Interviewer: The starting design is a nanobody against a DUSAM domain-containing protein from Myxococcaceae. How does it sit?

Target: MPDQRDWDAVSDLDRDLRNGTALEITEELRDLLRRTAVDVAIPAAEAERALQREADAATLTTEVARRIREGSRRLSRALTESTRRQEAGDMNGARQALRDAQAVEVVPLYVDIAQIQLESLDGD

Starting nanobody: QVQLVESGGGLVQAGGSLRLSCAASRSLFRFFVIGWYRQAPGKQRELVADISSSGSTNYADSVKGRFTIARDNAKNTAYLQMNSLKPEDTAVYYCNAALGRDTEPGLWGQGTQVTVSS

Structure prediction before any mutation:
């Protein structure tokens, strides 16, 4: 399971980049980006290539942060809609809201959370 | 299914303590960042404390050293221990569950009133 501290750190770095703060390429930053790129399904070889240049490392940071942000928003919206449909008695619709989000998701954690909730709706 | 229920509010004398609880659905609780927010009359809702899925905590400056947030994933419950309470801590306290600190908060509880008398 991804480390939430890692994801917070990469999101903070992306915010800093958008605000004009340059990345300092340290070994700690490289290790962070290696872990978080894998967390969001960026191939390890692609991440290693990006770490060769400061501009590419900045782009990698931004892409990792984007996948986290968009994925969490997409899944949160799907959970809200699924809950609304379940409360209205529409169990097939509740499942479909989760499957629709899962079908477009690339981040493994968010795919897994959707699956866990789908299995919970089928439990009993 | 991802409903949040707060409890533990009440009336307490200044200097006293309260423990708030936030219980949630067991299927997804472990993935959430759990936060406590408060809103005093005429003021905007403000973050008091949050705790990530990995246990990392964050506190508003006004409560550091007095409040402690904790989570028990086995019980799908988060707690806010509030010590050395002051009249300015009087507010409705809300539990929030979100999939990240930098996203729109997903789910809110109904709130529990905390009143601290002089």
């Amino acid at each position: 399971m991804p480390d939430q501290r890692d994801w917070d750190a990469v999101s903070d770095l992306d915010r800093d980049l958008r605000n004009g703060t340059a990345l300092e390429i340290t070994e700690e930053l490289r290790d962070l980006l290696r872990r978080t790129a894998v967390d969001v399904a960026i191939p390890a070889a692609e991440a290693e290539r990006a770490l060769q240049r400061e501009a590419d490392a900045a782009t990698l940071t931004t892409e990792v942060a984007r996948r986290i942000r968009e994925g969490s928003r997409r899944l949160s919206r799907a959970l809200t809609e699924s809950t609304r449909r379940q409360e209205a008695g529409d169990m097939n619709g509740a499942r479909q809201a989760l499957r629709d989000a899962q079908a477009v998701e690339v981040v493994p954690l968010y795919v897994d959370i959707a699956q866990i909730q789908l299995e919970s709706l089928d439990g009993d | 299914q991802v409903q949040l229920v707060e409890s533990g509010g009440g009336l307490v004398q200044a200097g006293g303590s309260l423990r708030l609880s936030c219980a949630a659905s067991r299927s997804l609780f472990r993935f959430f960042v759990i936060g406590w927010y408060r809103q005093a009359p005429g003021k905007q809702r403000e973050l008091v404390a949050d705790i990530s899925s990995s246990g990392s905590t964050n506190y508003a400056d006004s409560v550091k050293g007095r409040f402690t947030i904790a989570r028990d994933n086995a019980k799908n419950t988060a707690y806010l221990q509030m010590n050395s309470l002051k009249p300015e801590d009087t507010a409705v306290y809300y539990c929030n569950a979100a999939l990240g600190r930098d996203t729109e908060p997903g789910l809110w509880g109904q709130g529990t009133q905390v009143t601290v008398s002089s």

Designer: Its CDR1 loop rests on a largely hydrophobic patch around target Ile113 and Ile116. CDR3 lies against the helix carrying target Ser72 to Ser76 and also reaches Asp8, while framework Gln3 hydrogen-bonds to target Glu87. Numbering runs sequentially along each chain. All structures and binding outcomes here are computed, and none is measured. Each step is compared with the parent sequence, the best design so far.

Interviewer: Take p.Val33Ile first. This CDR1 valine has no steady contact with the target.

Designer: It scores level with the parent sequence and is not kept. Ile33 only grazes target Gln4, apparently adding little.

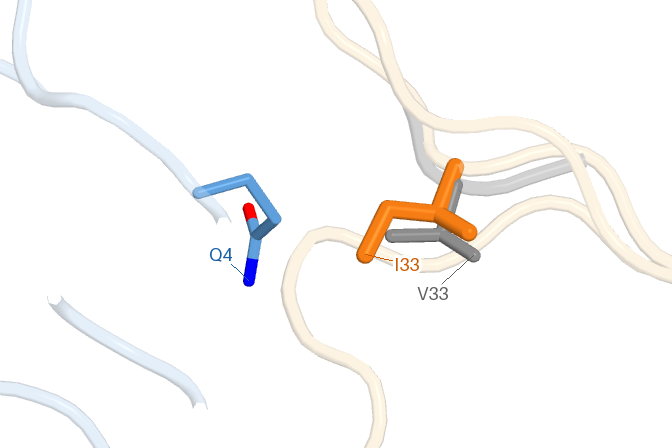
Replacement p.Val33Ile near target Gln4, with the old side chain gray, the new one orange and target residues blue. In every panel, a dashed line is a polar contact in that particular model; only those that persist from model to model count as bonds in the text.

Interviewer: What about p.Leu28Phe, where the CDR1 leucine lies against target Ile116 and Gln117?

Designer: That is expected to be a weaker binder. The ring meets Ile113 and Ile116, the pose shifts, and binder Phe31 loses Ile113. The extra bulk may displace a useful neighbor.

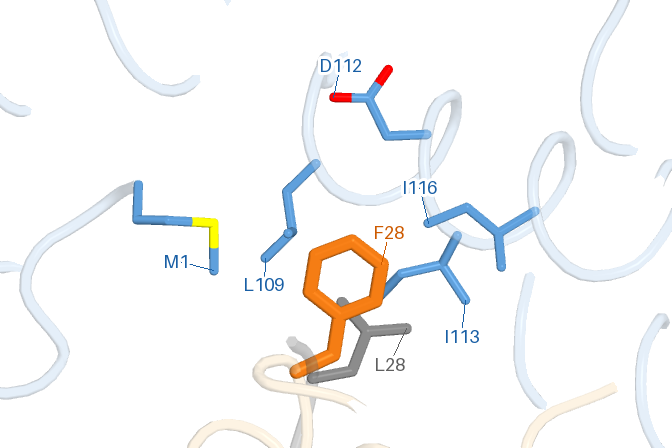
Replacement p.Leu28Phe near target Ile113 and Ile116, with the old binder laid onto the new pose.

Interviewer: In CDR3, Arg101 forms a salt bridge with target Asp8. How does p.Arg101Asn fare?

Designer: It scores below the parent sequence. Asn101 hydrogen-bonds to target Ser11 instead, probably a poor exchange for pairing opposite charges.

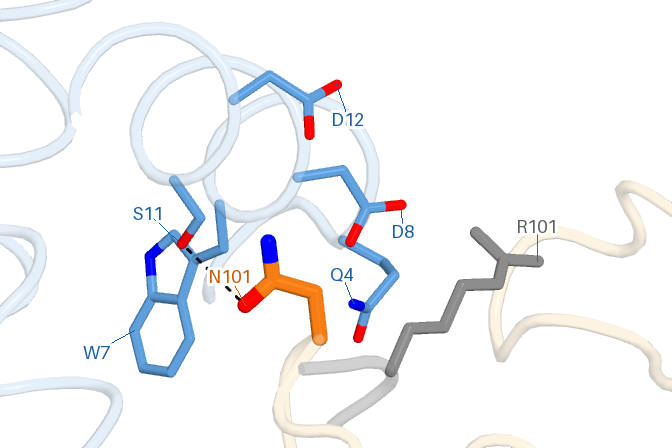
Replacement p.Arg101Asn near target Asp8 and Ser11.

Interviewer: And p.Leu99Ser? That CDR3 leucine nestles against target Leu75 and Ser76.

Designer: The design is expected to be a much weaker binder, and its position on the target becomes uncertain. A small polar serine presumably cannot cover the hydrophobic surface that leucine buries.

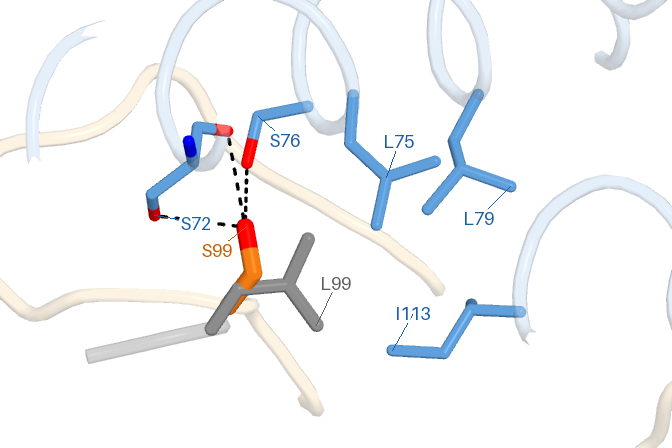
Replacement p.Leu99Ser near target Leu75, Ser76 and Leu79.

Interviewer: Back at the salt bridge to target Asp8, what does p.Arg101Leu do?

Designer: It scores below the parent sequence, with no reliable placement. Both neutral replacements fall short, suggesting that the positive charge matters, so Arg101 stays.

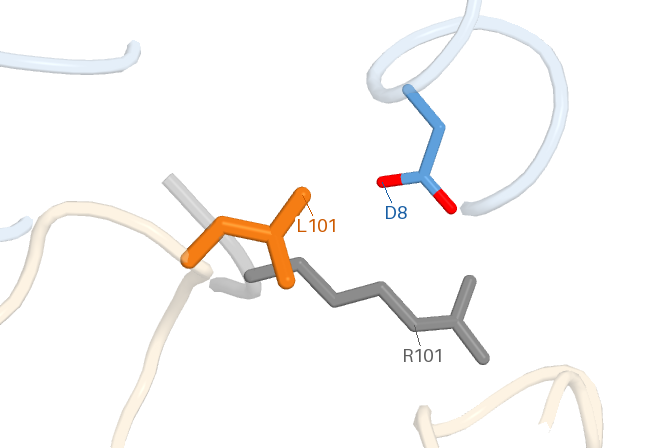
Replacement p.Arg101Leu near target Asp8.

Interviewer: Next is p.Thr103Val, at a CDR3 threonine resting on target Ser72 and Arg73.

Designer: This is expected to be a stronger binder and becomes the parent sequence. Valine keeps both contacts, and binder Pro105 now meets target Ser76 and Arg77. Swapping a hydroxyl for a methyl preserves the branched shape and may suit the nonpolar stretch of Arg73's side chain.

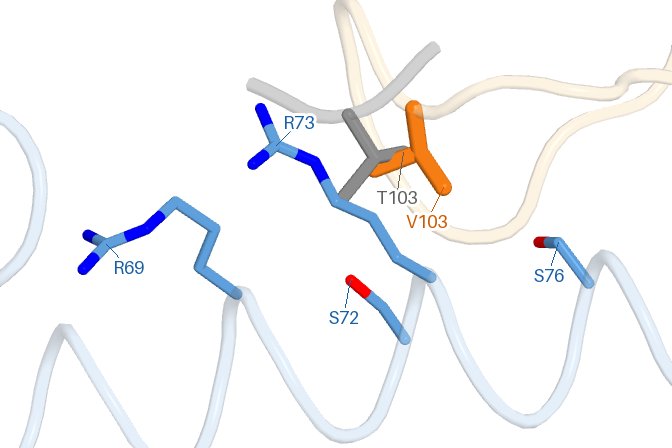
Replacement p.Thr103Val near target Ser72 and Arg73.

Interviewer: Now p.Ser53Arg and p.Gly106Phe come together. Ser53 in CDR2 brushes target Gln4, and Gly106 in CDR3 has no steady partner.

Designer: The pair scores above the parent sequence, and both are carried forward. Arg53 lies along target Met1 and Gln4, hydrogen-bonding to Gln4 and the Pro2 backbone, while Phe106 covers target Leu79. The pose shifts, and binder Ser54 gains a hydrogen bond to target Asp3, though binder Leu28 leaves Leu79. Both longer side chains plausibly help, but this step cannot divide the credit.

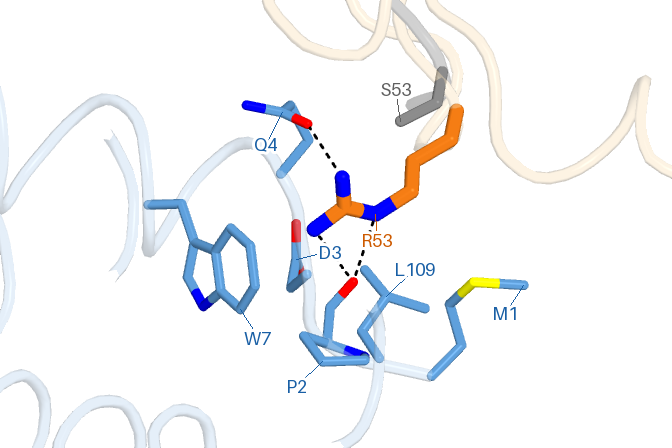
Replacement p.Ser53Arg near target Met1, Pro2 and Gln4.

Interviewer: With that arginine holding target Met1, Pro2 and Gln4, what follows from p.Arg53Tyr?

Designer: A weaker binder is expected. Tyrosine keeps the packing and the bond to Pro2, but the hydrogen bond to Gln4 goes, as does binder Ser54's to Asp3. Arginine's flexible reach and hydrogen-bond donors seem to suit this polar stretch better.

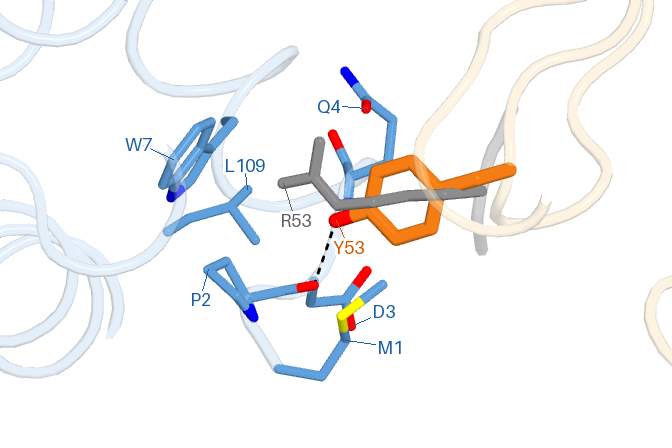
Replacement p.Arg53Tyr near target Met1, Pro2 and Gln4.

Interviewer: Consider p.Phe31Met. The CDR1 ring sits among target Met1, Leu109, Ile113 and Ile116.

Designer: It scores far below the parent sequence. Methionine reaches the isoleucines but loses Met1 and Leu109. Hydrophobicity alone appears insufficient, and the patch probably needs a broad ring to span it.

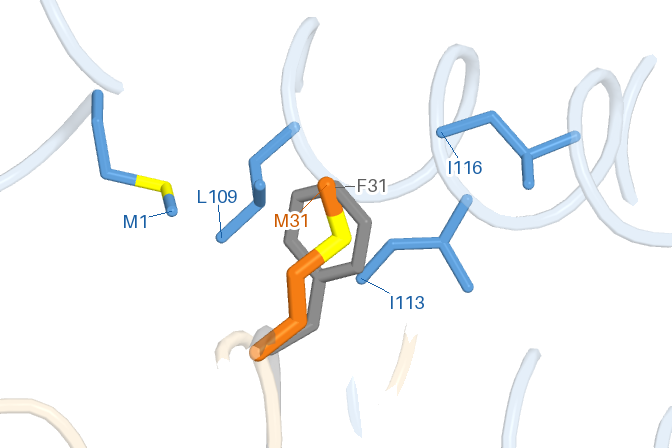
Replacement p.Phe31Met near target Met1, Leu109, Ile113 and Ile116.

Interviewer: Then p.Leu28Gly, where the leucine now touches target Ile113, Ile116 and Gln117?

Designer: That scores above the parent sequence and replaces it. Glycine hardly contacts the target, but binder Arg26 trades a hydrogen bond to target Ser120 for bonds to Thr83 and Gln117, and the backbone of binder Ser27 also bonds to Gln117. Extra room or flexibility may let the loop settle, which fits phenylalanine's poorer showing here.

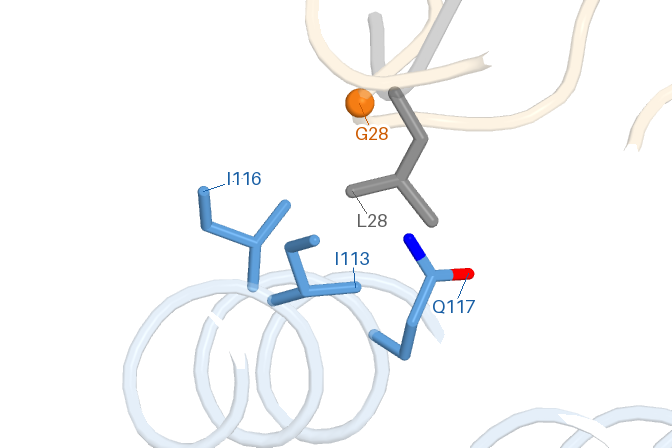
Replacement p.Leu28Gly near target Ile113, Ile116 and Gln117.

Interviewer: How about p.Phe106His, changing the ring that covers target Leu79?

Designer: The result is expected to be a much weaker binder. His106 finds no steady contact, the pose moves, and CDR2 loses hydrogen bonds to target Asp3 and Gln4. The smaller, more polar ring is probably a poor partner for leucine.

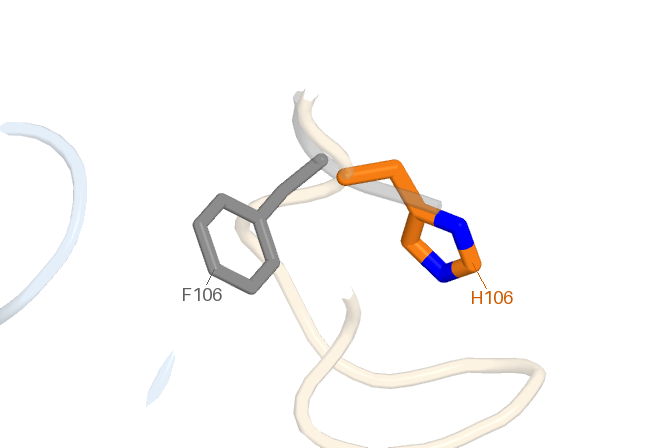
Replacement p.Phe106His, with the old binder laid onto the new pose and no target residue close enough to draw.

Interviewer: Glu104 in CDR3 hydrogen-bonds through its backbone to target Ser76. What happens with p.Glu104Tyr?

Designer: It scores far below the parent sequence. Tyr104 leans on target Ser72, and its backbone bond moves there too. The pose shifts, costing hydrogen bonds to target Gln4 and Gln117. The bulky ring may pull the loop out of register along the helix.

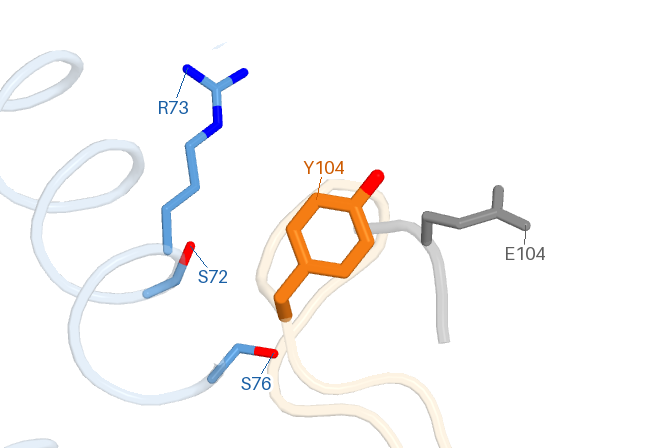
Replacement p.Glu104Tyr near target Ser72 and Ser76, with the old binder laid onto the new pose.

Interviewer: The replacement p.Val33Ile returns on the current parent sequence, where the valine still lacks a steady contact.

Designer: This time a stronger binder is expected, and Ile33 is kept. It again only skims target Gln4, so the contacts do not explain the gain. A replacement's effect can evidently depend on the sequence around it.

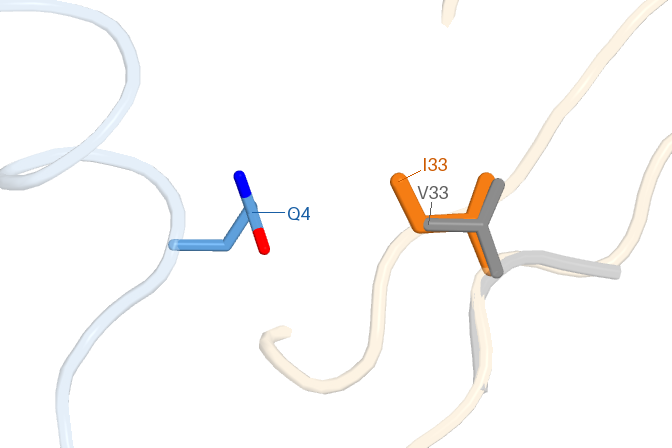
Replacement p.Val33Ile near target Gln4.

Interviewer: Next door is p.Phe32Asp. That phenylalanine only lightly touches target Ile113 and Gln117.

Designer: The design scores far below the parent sequence and cannot be placed with confidence. The ring may support the shape of CDR1, or a charge may be unwelcome beside the hydrophobic patch.

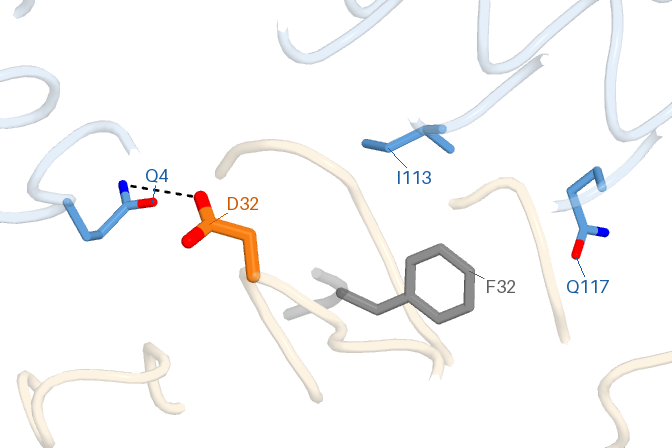
Replacement p.Phe32Asp near target Gln4, Ile113 and Gln117.

Interviewer: What of p.Arg30His with p.Ser52Thr? Arg30 in CDR1 brushes target Met1 and Ile116, and Ser52 in CDR2 rests on Gln4.

Designer: Together they are expected to give a weaker binder. His30 still grazes Met1 and Thr52 keeps Gln4, but binder Arg53 loses target Trp7, and binder Ser54 its backbone bond to target Arg5. CDR2 seems disturbed, though neither replacement can be singled out.

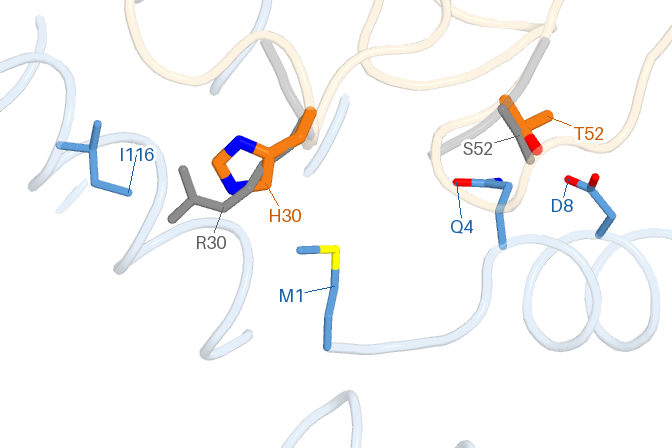
Replacements p.Arg30His and p.Ser52Thr near target Met1, Gln4 and Ile116.

Interviewer: And p.Glu104Asp, at the residue whose backbone bonds to target Ser76?

Designer: It scores about even, so the parent sequence stands. Aspartate preserves that bond along with the charge, and a shorter side chain should matter little to a main-chain contact.

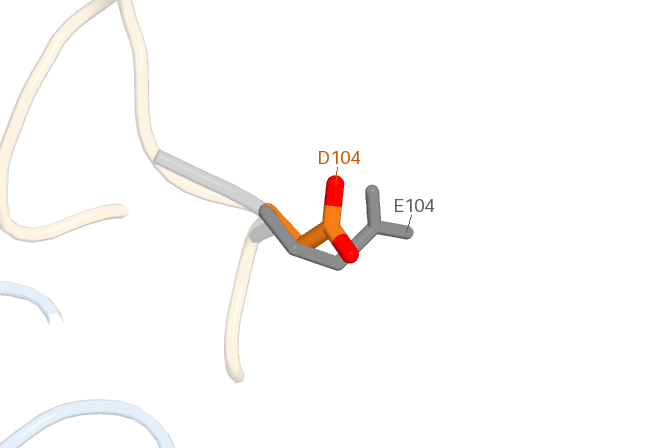
Replacement p.Glu104Asp, with no target residue close enough to draw.

Interviewer: Now p.Arg53Tyr is paired with p.Glu104Thr. Arg53 engages target Met1, Pro2, Gln4 and Trp7, and Glu104 has its backbone bond to Ser76.

Designer: The combination scores below the parent sequence. Thr104 keeps the backbone bond. Tyr53 loses Trp7 and the hydrogen bond to Gln4, and binder Ser54 lets go of Asp3. That echoes the earlier tyrosine result, although a cost from threonine cannot be excluded.

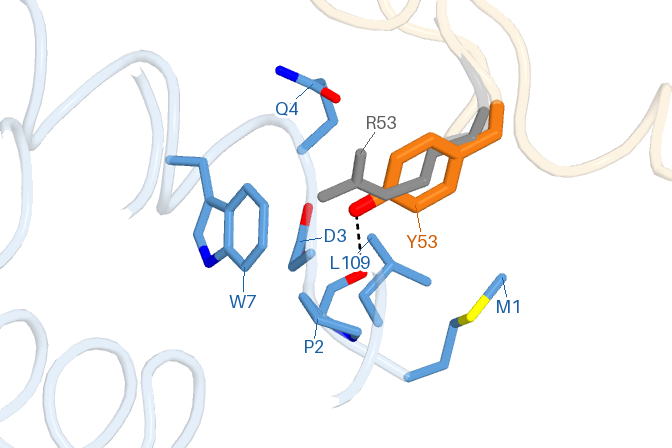
Replacement p.Arg53Tyr near target Met1, Pro2, Gln4 and Trp7.

Interviewer: What about p.Arg53Ser, restoring the original residue where arginine holds the target's N-terminal stretch?

Designer: It is expected to be a weaker binder. Serine makes only glancing contact with target Met1, and binder Ser54 loses hydrogen bonds to Gln4 and Arg5. Since Phe106 remains, this supports a contribution from Arg53 itself, probably through its own contacts and by positioning its neighbor.

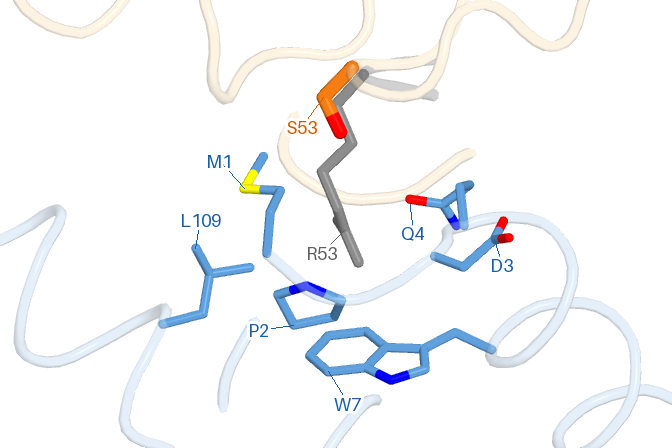
Replacement p.Arg53Ser near target Met1, Pro2, Gln4 and Trp7.

Interviewer: Which design comes out best overall?

Designer: The one carrying p.Leu28Gly, p.Val33Ile, p.Ser53Arg, p.Thr103Val and p.Gly106Phe. It is expected to be a much stronger binder than the starting design, and its interface is predicted with confidence.

Final nanobody: QVQLVESGGGLVQAGGSLRLSCAASRSGFRFFIIGWYRQAPGKQRELVADISRSGSTNYADSVKGRFTIARDNAKNTAYLQMNSLKPEDTAVYYCNAALGRDVEPFLWGQGTQVTVSS

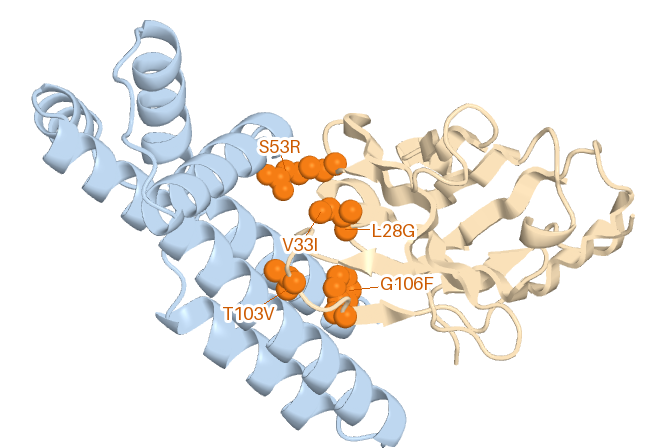
The whole final complex, with the target pale blue, the binder pale orange and side chains that differ from the start as orange spheres.

Interviewer: So what does this target want from a binder?

Designer: The predictions favor hydrophobic anchors: binder Phe31 across target Met1, Leu109, Ile113 and Ile116, binder Leu99 against target Leu75 and Leu79, and binder Phe106 on that same Leu79. Valine suits binder position 103, beside target Ser72 and Arg73.

Around those anchors, they favor specific polar partners. Binder Arg101 pairs with target Asp8, while binder Arg53 and Ser54 hydrogen-bond along the target's N-terminus. Glycine at binder position 28 seems to let Arg26 and Ser27 reach target Gln117. Position 104 bonds through its backbone and accepts glutamate or aspartate, and isoleucine at 33 helps only in the later background.

They disfavor smaller or more polar anchors, neutral residues in place of Arg53 or Arg101, and bulky rings at 28 or 104. They also warn against aspartate in place of binder Phe32, however light that ring's contact with the target looks.